Side-chain replacements in a nanobody designed against NADH-flavin reductase

The target was NADH-flavin reductase from Betaproteobacteria.

Target sequence: MVVGGAGSLEVAPGVQLVDTPEFPEQWKASALGAREALNLLRAETELNWTLLSPSAMLQPGQRTGQFRLGKDQLLVDAEGNSHISVEDYAVAMIDELEKGEHPRSRFTVGY

Starting nanobody, numbered sequentially along the chain: QVQLVESGGGLVQAGGSLRLSCAASGATDSIYLMTWFRQAPGKEREFVAAVYLSSGGTTYLPSVKGRFTISRDNAKNTVYLQMSSLKPEDTAVYYCGGGRNRYSLLDEAFDYWGQGTQVTVSS

A model of the two together, with the target as the first chain:
């Protein structure tokens, strides 16, 4: 199980969040590194890897147990925000460790 | 309320150029970004280009990057799509969209749409 970044999530087919002009410059190097790590994992043929990308905003909040899962597209709520609490991100990670529903893939979590 | 009106579509030979215009009017202060989408017959509407109105930054569908340029005339509240090196697969109805949300370039994230303008690229 790998902690991923949000930068490689798509905001439209073929368009990644890190490649948009509004992506904060101070975070770009780490987001590009996380994208490269995912690219390397996708070439893996032996290990049963799973990577969990957060929403665009990952911040301390509350553990609600109420969230959505996605694949390669950035999750955005009805107000146009992309966010998940650190607590619920951890719940999603533990759920996957118990269930193994995303073998050899990246998934994402958001409200 | 916001009104978007596209113009500039037409028939053009492959390799040619065309410039689309989208004039915005009404309560446009709430629009965060302006976009072009396109829809070919029998296909879903697909993102083409966006300009973020606060920064002037742009993003493009990879298949049109380097051939299409989105730009904005601040004085006229107008967004343009300059298309060059046109190919038959660029044939579609082109729609101007206005979005209030910063994170999604999917068509369901947009509240305001124009009527569309037909672009036909002949071989």
């Amino acid at each position: 199980m790998v902690v991923g970044g949000a930068g490689s999530l798509e905001v439209a087919p073929g368009v990644q969040l890190v490649d948009t002009p509004e992506f904060p410059e101070q975070w770009k190097a780490s987001a590009l590194g996380a994208r490269e790590a995912l690219n390397l994992l996708r070439a893996e043929t032996e290990l049963n890897w799973t990577l969990l990308s957060p929403s665009a905003m990952l911040q301390p909040g509350q553990r609600t147990g109420q969230f959505r899962l996605g694949k390669d597209q950035l999750l955005v709520d009805a107000e146009g925000n992309s966010h998940i609490s650190v607590e619920d991100y951890a719940v999603a990670m533990i759920d996957e460790l118990e269930k193994g529903e995303h073998p050899r893939s990246r998934f994402t979590v958001g409200y | 309320q916001v009104q978007l009106v596209e113009s500039g579509g037409g028939l053009v030979q492959a390799g040619g150029s065309l410039r689309l215009s989208c004039a915005a009017s009404g309560a446009t202060d709430s629009i965060y970004l302006m976009t072009w989408f396109r829809q070919a017959p029998g296909k879903e509407r697909e993102f083409v280009a966006a300009v973020y109105l606060s920064s002037g930054g742009t993003t493009y569908l990879p298949s049109v990057k380097g051939r299409f340029t989105i730009s904005r005339d601040n004085a006229k509240n107008t967004v343009y799509l300059q298309m060059s090196s046109l190919k038959p697969e660029d044939t579609a109805v082109y729609y101007c969209g206005g979005g209030r949300n910063r994170y999604s370039l999917l068509d369901e994230a947009f509240d305001y749409w124009g009527q569309g303008t037909q672009v036909t690229v002949s071989s």

All structures and effects described here were obtained by computation, and none was measured in an experiment.

The first variant carried p.Leu106Tyr in CDR3, where the leucine had rested against target Gln73. The replacement was predicted to stabilize the complex, and the variant became the template, the best design so far and the basis for further changes. Tyrosine kept the Gln73 contact and also covered target loop residues Val11, Ala12 and Pro13, probably because its broad ring spanned a surface that leucine could not. Elsewhere in the binder, Leu105 reached target Ala12, and Ser54 took over from Tyr32 in hydrogen bonding to target Glu22.

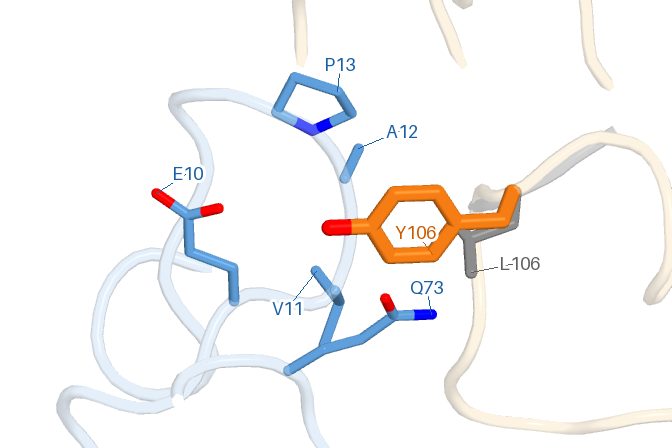
The p.Leu106Tyr replacement, with the old side chain in gray, the new one in orange, and target Glu10, Val11, Ala12, Pro13 and Gln73 in blue. In every panel, a dashed line is a polar contact in that particular model; the text counts only contacts that most of the models share.

Next, p.Tyr106Arg exchanged the ring lying across this loop and target Gln73 for a flexible, positively charged chain. This was predicted to destabilize the complex, so tyrosine stayed. Arginine formed a hydrogen bond to Gln73 but left target Val11, Ala12 and Pro13, suggesting that the polar bond did not repay the lost nonpolar packing.

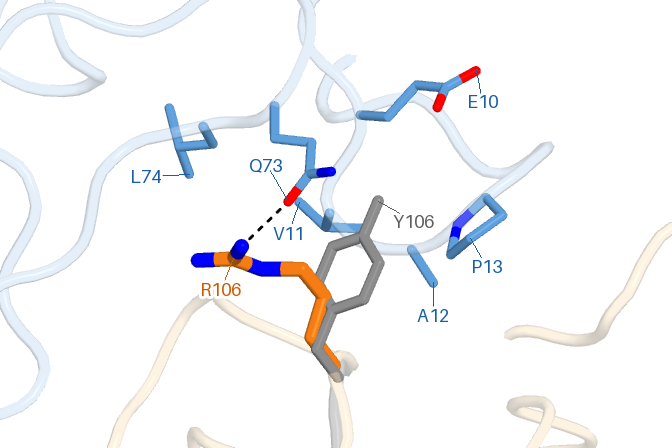
The p.Tyr106Arg replacement beside target Glu10 to Pro13, Gln73 and Leu74.

In CDR2, p.Tyr52Ala removed a ring that lay against target Pro21 and Glu22. A large destabilization was predicted. Alanine still met both residues but presumably buried much less of their surface. Binder Ser54 also lost its hydrogen bond to target Glu22, and binder Asn101 its contact with target Gly80.

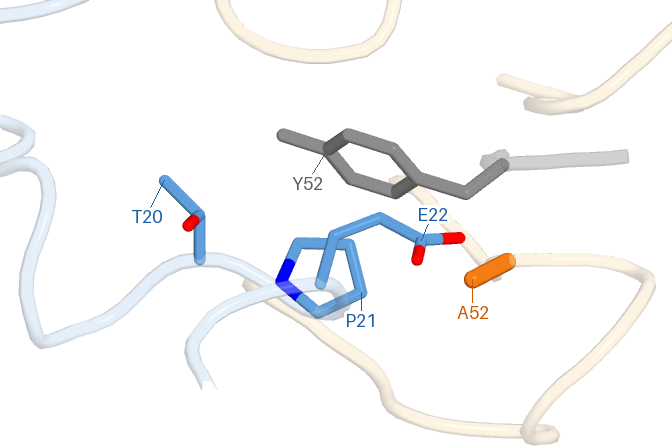
The p.Tyr52Ala replacement with target Thr20, Pro21 and Glu22.

Binder Gly57, also in CDR2, only grazed target Pro21, and p.Gly57Ser gave it a small polar side chain. The complex was predicted to be less stable than with the template. Serine pressed against Pro21 and hydrogen bonded to target Glu22, while binder Ser54 lost its own bond to that residue. Binder Tyr106 gained hydrogen bonds to target Glu10 and Val11, so the contacts alone did not explain the decline.

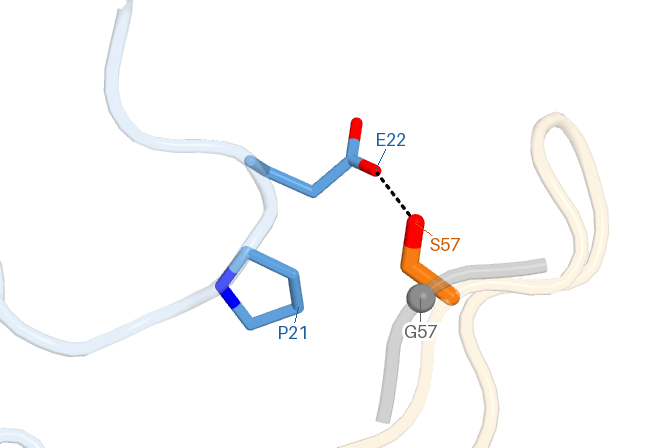
The p.Gly57Ser replacement near target Pro21 and Glu22.

With p.Gly57Ala, the same glycine at the edge of target Pro21 received a methyl group. This was predicted to destabilize the complex strongly. Alanine made contact with Pro21, and binder Tyr106 gained a hydrogen bond to target Glu10. Since both serine and alanine added contacts yet fared worse, the position may have needed the small size or backbone freedom of glycine, with serine's hydrogen bond offsetting part of the cost.

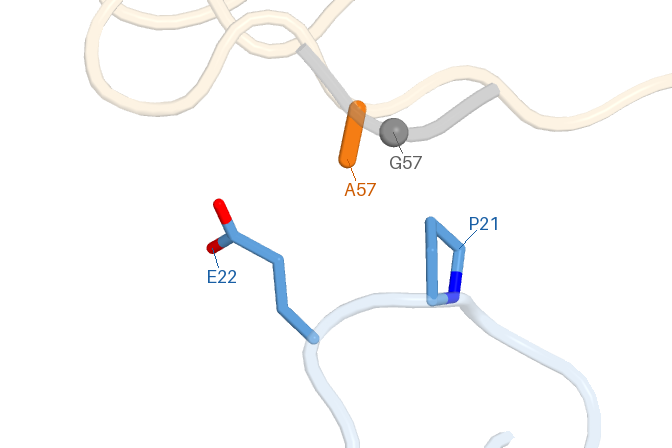
The p.Gly57Ala replacement near target Pro21 and Glu22.

The variant p.Tyr103Arg/p.Tyr106Ala altered two CDR3 rings. Tyr103 had contacted target Leu17, Ala56, Leu74, Asn81 and Ser82, and Tyr106 had covered target Val11 to Pro13 and Gln73. Together the replacements were predicted to destabilize the complex severely. No reliable binding arrangement emerged. Loss of aromatic packing on two largely nonpolar patches was a plausible cause, although the two effects could not be separated.

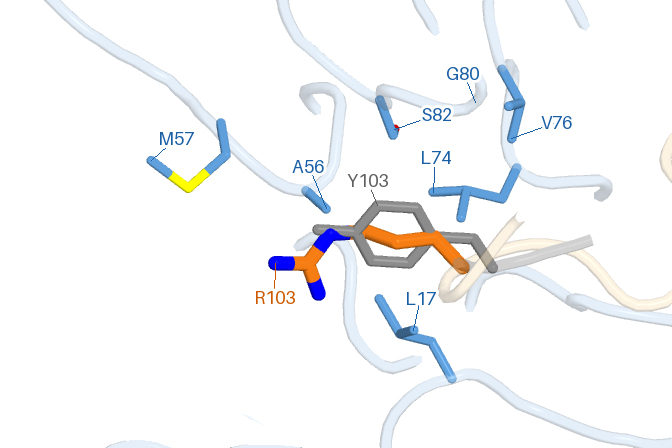
The p.Tyr103Arg replacement among target Leu17, Ala56, Met57, Leu74, Val76, Gly80 and Ser82.

The replacement p.Ala109Asp placed a negative charge at a CDR3 position with no persistent target contact. Predicted stability was essentially unchanged, and the template was kept. Aspartate likewise found no steady partner, consistent with a side chain facing solvent.

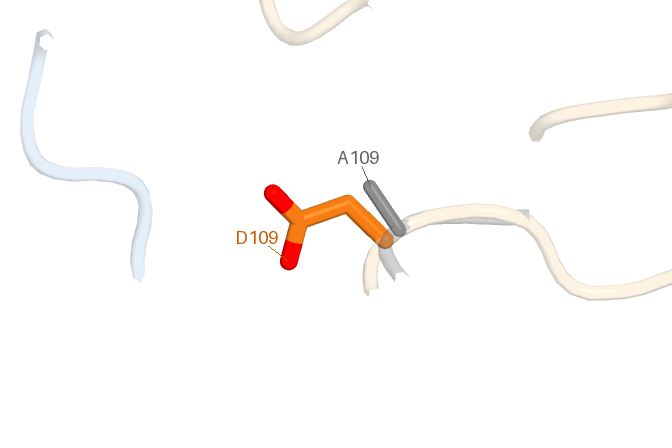
The p.Ala109Asp replacement, with no target residue close enough to be drawn.

In p.Tyr106Ser, a short hydroxyl-bearing side chain replaced the ring that bridged target Val11 to Pro13 and Gln73. The modelled complex was greatly destabilized. Serine merely brushed Val11, and binder Tyr103 lost contact with target Leu17. A hydroxyl group without the ring's reach and surface was apparently insufficient.

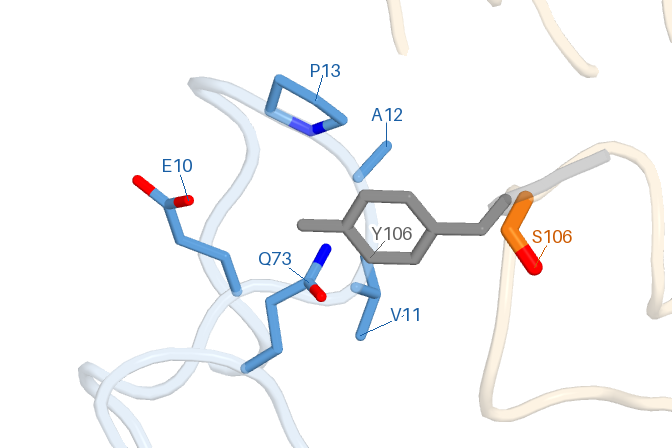
The p.Tyr106Ser replacement facing target Glu10 to Pro13 and Gln73.

The variant p.Asn101Gly/p.Ala109Asp changed a CDR3 asparagine that lay against target Gly80, together with the alanine that had no steady contact. The pair was predicted to stabilize the complex, and both replacements entered the template. Gly101 lightly touched target Glu79 and Gly80, while Asp109 skimmed target Val76. Binder Ser104 now packed against Val76, although Ser54 lost its bond to target Glu22 and Tyr103 its contact with target Asn81. Glycine may have let CDR3 settle differently, but it was not tested alone, and aspartate, though neutral earlier, could have contributed in this setting.

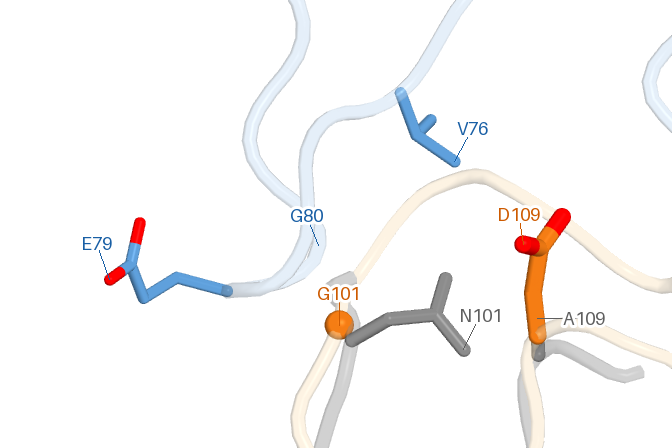
The p.Asn101Gly/p.Ala109Asp replacements with target Val76, Glu79 and Gly80.

On this new template, p.Tyr106Gly removed the whole side chain that covered target Val11 to Pro13 and Gln73. The prediction was a severe destabilization. The binder could not be placed with confidence, probably because the packing was lost and glycine also made the loop more flexible.

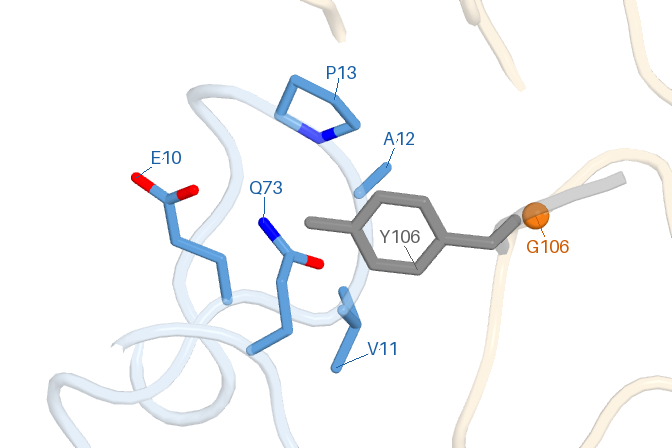
The p.Tyr106Gly replacement beside target Glu10 to Pro13 and Gln73.

In CDR1, p.Asp29Val substituted a branched nonpolar residue for an aspartate that made no lasting contact with the target. It was predicted neither to stabilize nor to destabilize the complex appreciably, and was not retained. Valine also stayed clear of the target, which probably explained why such different chemistry mattered so little.

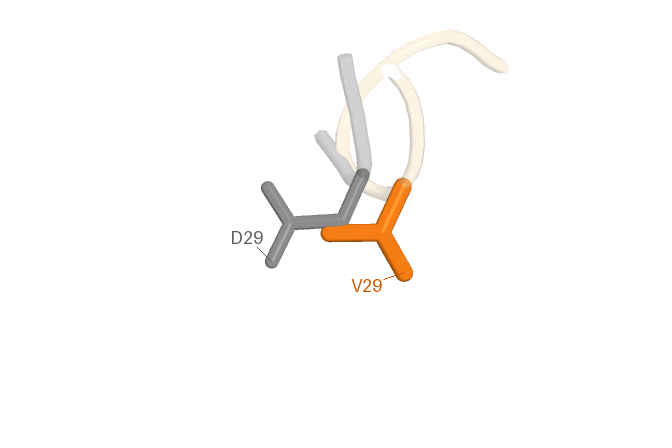
The p.Asp29Val replacement, with no target residue near enough to be shown.

Binder Leu105 in CDR3 lay against target Val11 and Ala12 and shared a backbone hydrogen bond with Val11. Its replacement in p.Leu105Asp was predicted to destabilize the complex greatly. No dependable bound structure was obtained. Aspartate could in principle form the same backbone bond, but burying its charge against nonpolar residues was likely to be costly.

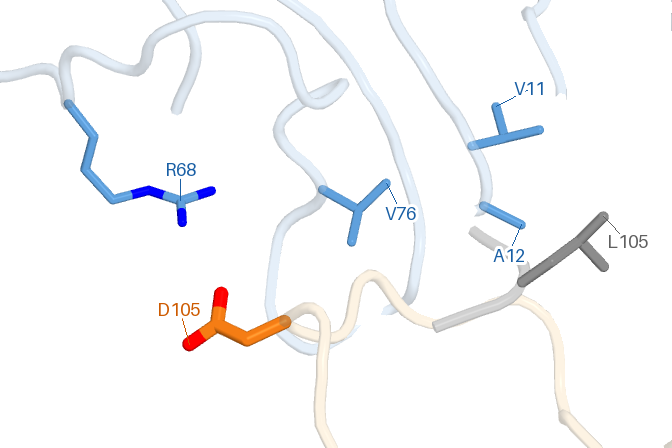
The p.Leu105Asp variant laid onto the template's pose, with target Val11, Ala12, Arg68 and Val76.

With p.Tyr106Leu, the starting residue returned in place of the ring spanning target Val11 to Pro13 and Gln73. The complex was predicted to be far less stable. Leucine again reached only Gln73, and a new salt bridge between binder Arg102 and target Glu22 apparently could not compensate for uncovering the loop.

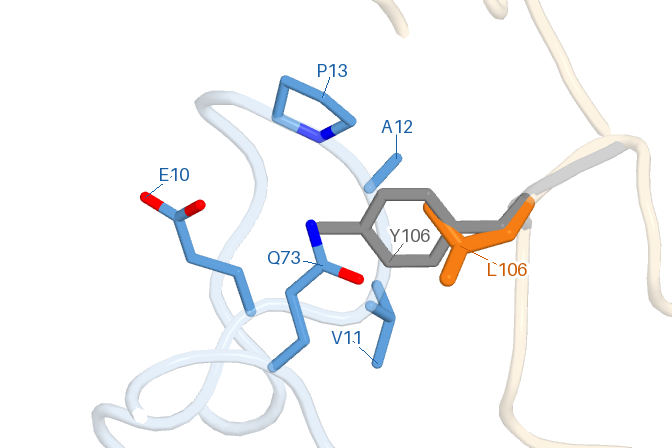
The p.Tyr106Leu replacement with target Glu10 to Pro13 and Gln73.

The replacement p.Tyr52Asp put a short acidic side chain where the CDR2 ring had met target Pro21 and Glu22. This was predicted to destabilize the complex severely, and the binding geometry was left uncertain. Repulsion from Glu22 may have contributed, but the result with alanine suggested that losing the ring was already very costly.

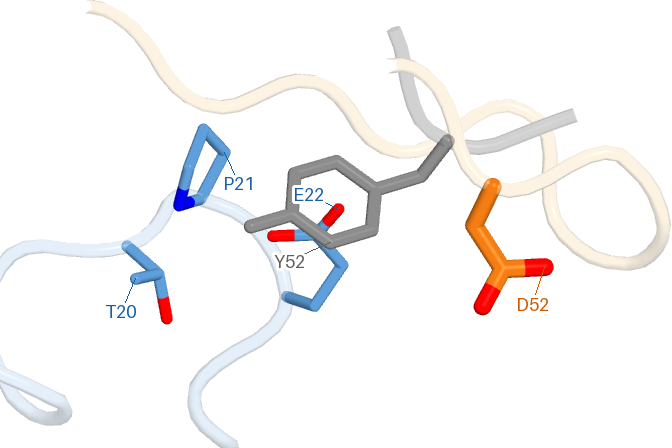
The p.Tyr52Asp replacement beside target Thr20, Pro21 and Glu22.

The variant p.Tyr106Leu/p.Asp109Ala restored two starting residues, removing the ring on target Val11 to Pro13 and Gln73 and the aspartate that skimmed target Val76. A large loss of stability was predicted. Leu106 contacted only Gln73, and Ala109 had no steady partner. Binder Leu105 lost target Ala12, while Tyr103 regained target Asn81. Because p.Tyr106Leu alone had caused a large decline on this template, it could account for the outcome, leaving the role of position 109 unresolved.

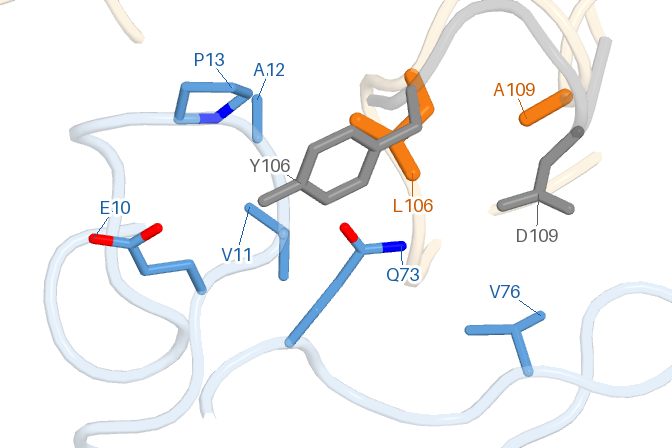
The p.Tyr106Leu/p.Asp109Ala replacements with target Glu10 to Pro13, Gln73 and Val76.

In p.Gly57Met/p.Tyr106Gln, methionine replaced the glycine bordering target Pro21, and glutamine replaced the ring over target Val11 to Pro13 and Gln73. The combination was predicted to destabilize the complex strongly. It yielded no trustworthy model of the interface. Crowding in CDR2 and lost aromatic packing in CDR3 both fitted the earlier variants, but neither could be singled out.

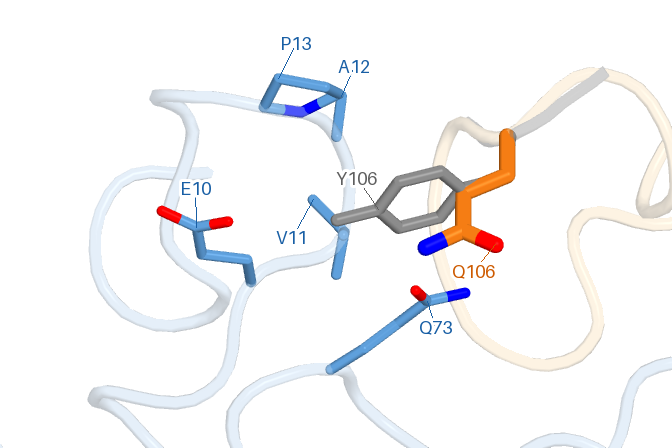
The p.Tyr106Gln replacement, with the variant laid onto the template's pose, beside target Glu10 to Pro13 and Gln73.

The replacement p.Leu53Pro affected the CDR2 neighbor of binder Tyr52, a leucine without steady target contact. It was predicted to stabilize the complex and was carried into the template. Proline made no steady contact either, but the interactions around target Glu22 changed: binder Ser54 replaced Ser55 as a hydrogen bond partner, and binder Arg102 formed a salt bridge. Binder Leu105 lost contact with target Ala12. Proline restricts the backbone, so it may have acted indirectly by holding CDR2 in a favorable shape.

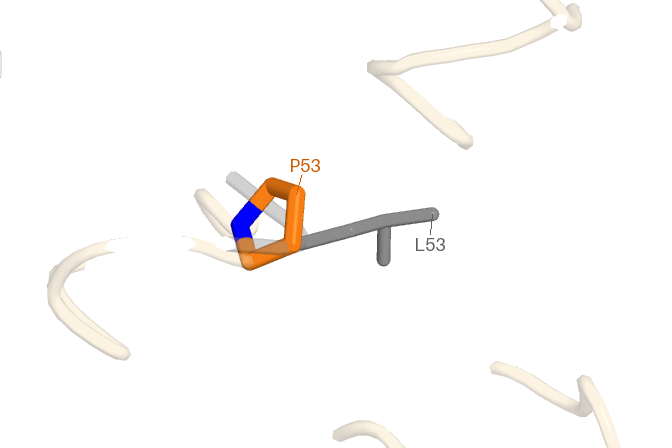
The p.Leu53Pro replacement, with no target residue within drawing range.

With p.Asp109Ser, the negative charge was removed from the CDR3 residue that lightly touched target Val76. The change was predicted to destabilize the complex, and aspartate was retained. Serine touched Val76 just as lightly, so the contacts offered no explanation. Aspartate may have influenced loop shape or electrostatics in a way that had not mattered on the earlier template.

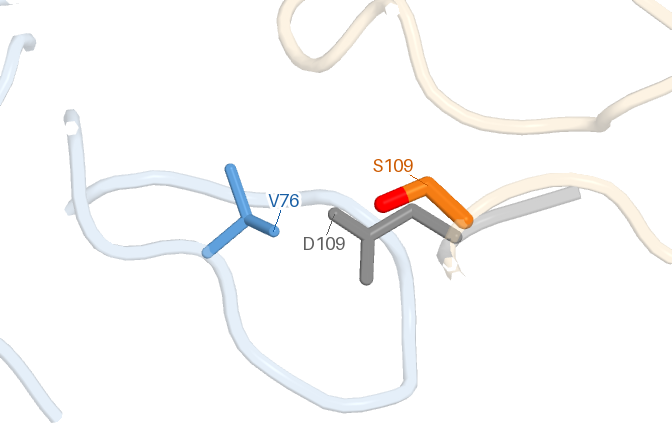
The p.Asp109Ser replacement next to target Val76.

The best design overall carried p.Leu53Pro/p.Asn101Gly/p.Leu106Tyr/p.Ala109Asp. It was predicted to form a far more stable complex than the starting nanobody, and its interface was modelled with confidence.

Final sequence: QVQLVESGGGLVQAGGSLRLSCAASGATDSIYLMTWFRQAPGKEREFVAAVYPSSGGTTYLPSVKGRFTISRDNAKNTVYLQMSSLKPEDTAVYYCGGGRGRYSLYDEDFDYWGQGTQVTVSS

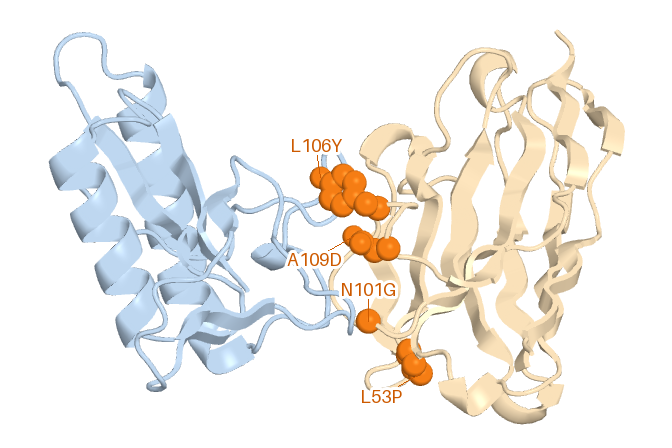
The whole final complex, with the target in pale blue, the binder in pale orange and the side chains that differ from the start as orange spheres.

Taken together, the predictions favored a binder that laid aromatic rings on three patches of the target. Binder Tyr106 spanned target Val11, Ala12, Pro13 and Gln73, and no smaller, aliphatic or charged residue tried there matched it. Binder Tyr52 covered target Pro21 and Glu22. Binder Tyr103 lay against target Leu17, Ala56, Leu74 and Ser82, although its importance was never tested alone. Nonpolar Leu105 of the binder added packing and a backbone hydrogen bond at target Val11, and framework Phe47 met target Ala12 and Val15.

Around this packing, the favored design surrounded target Glu22 with polar partners, namely hydrogen bonds from binder Tyr32 and Ser54 and a salt bridge from Arg102. Binder Arg100 and Ser104 rested against target Glu79 and Val76, respectively. The predictions also preferred binder residues that made little contact but probably shaped the loops: Pro53, Gly57, and Gly101 together with Asp109. They argued against removing the rings at binder positions 52 and 106, placing aspartate at 52 or 105, or adding even a small side chain at 57.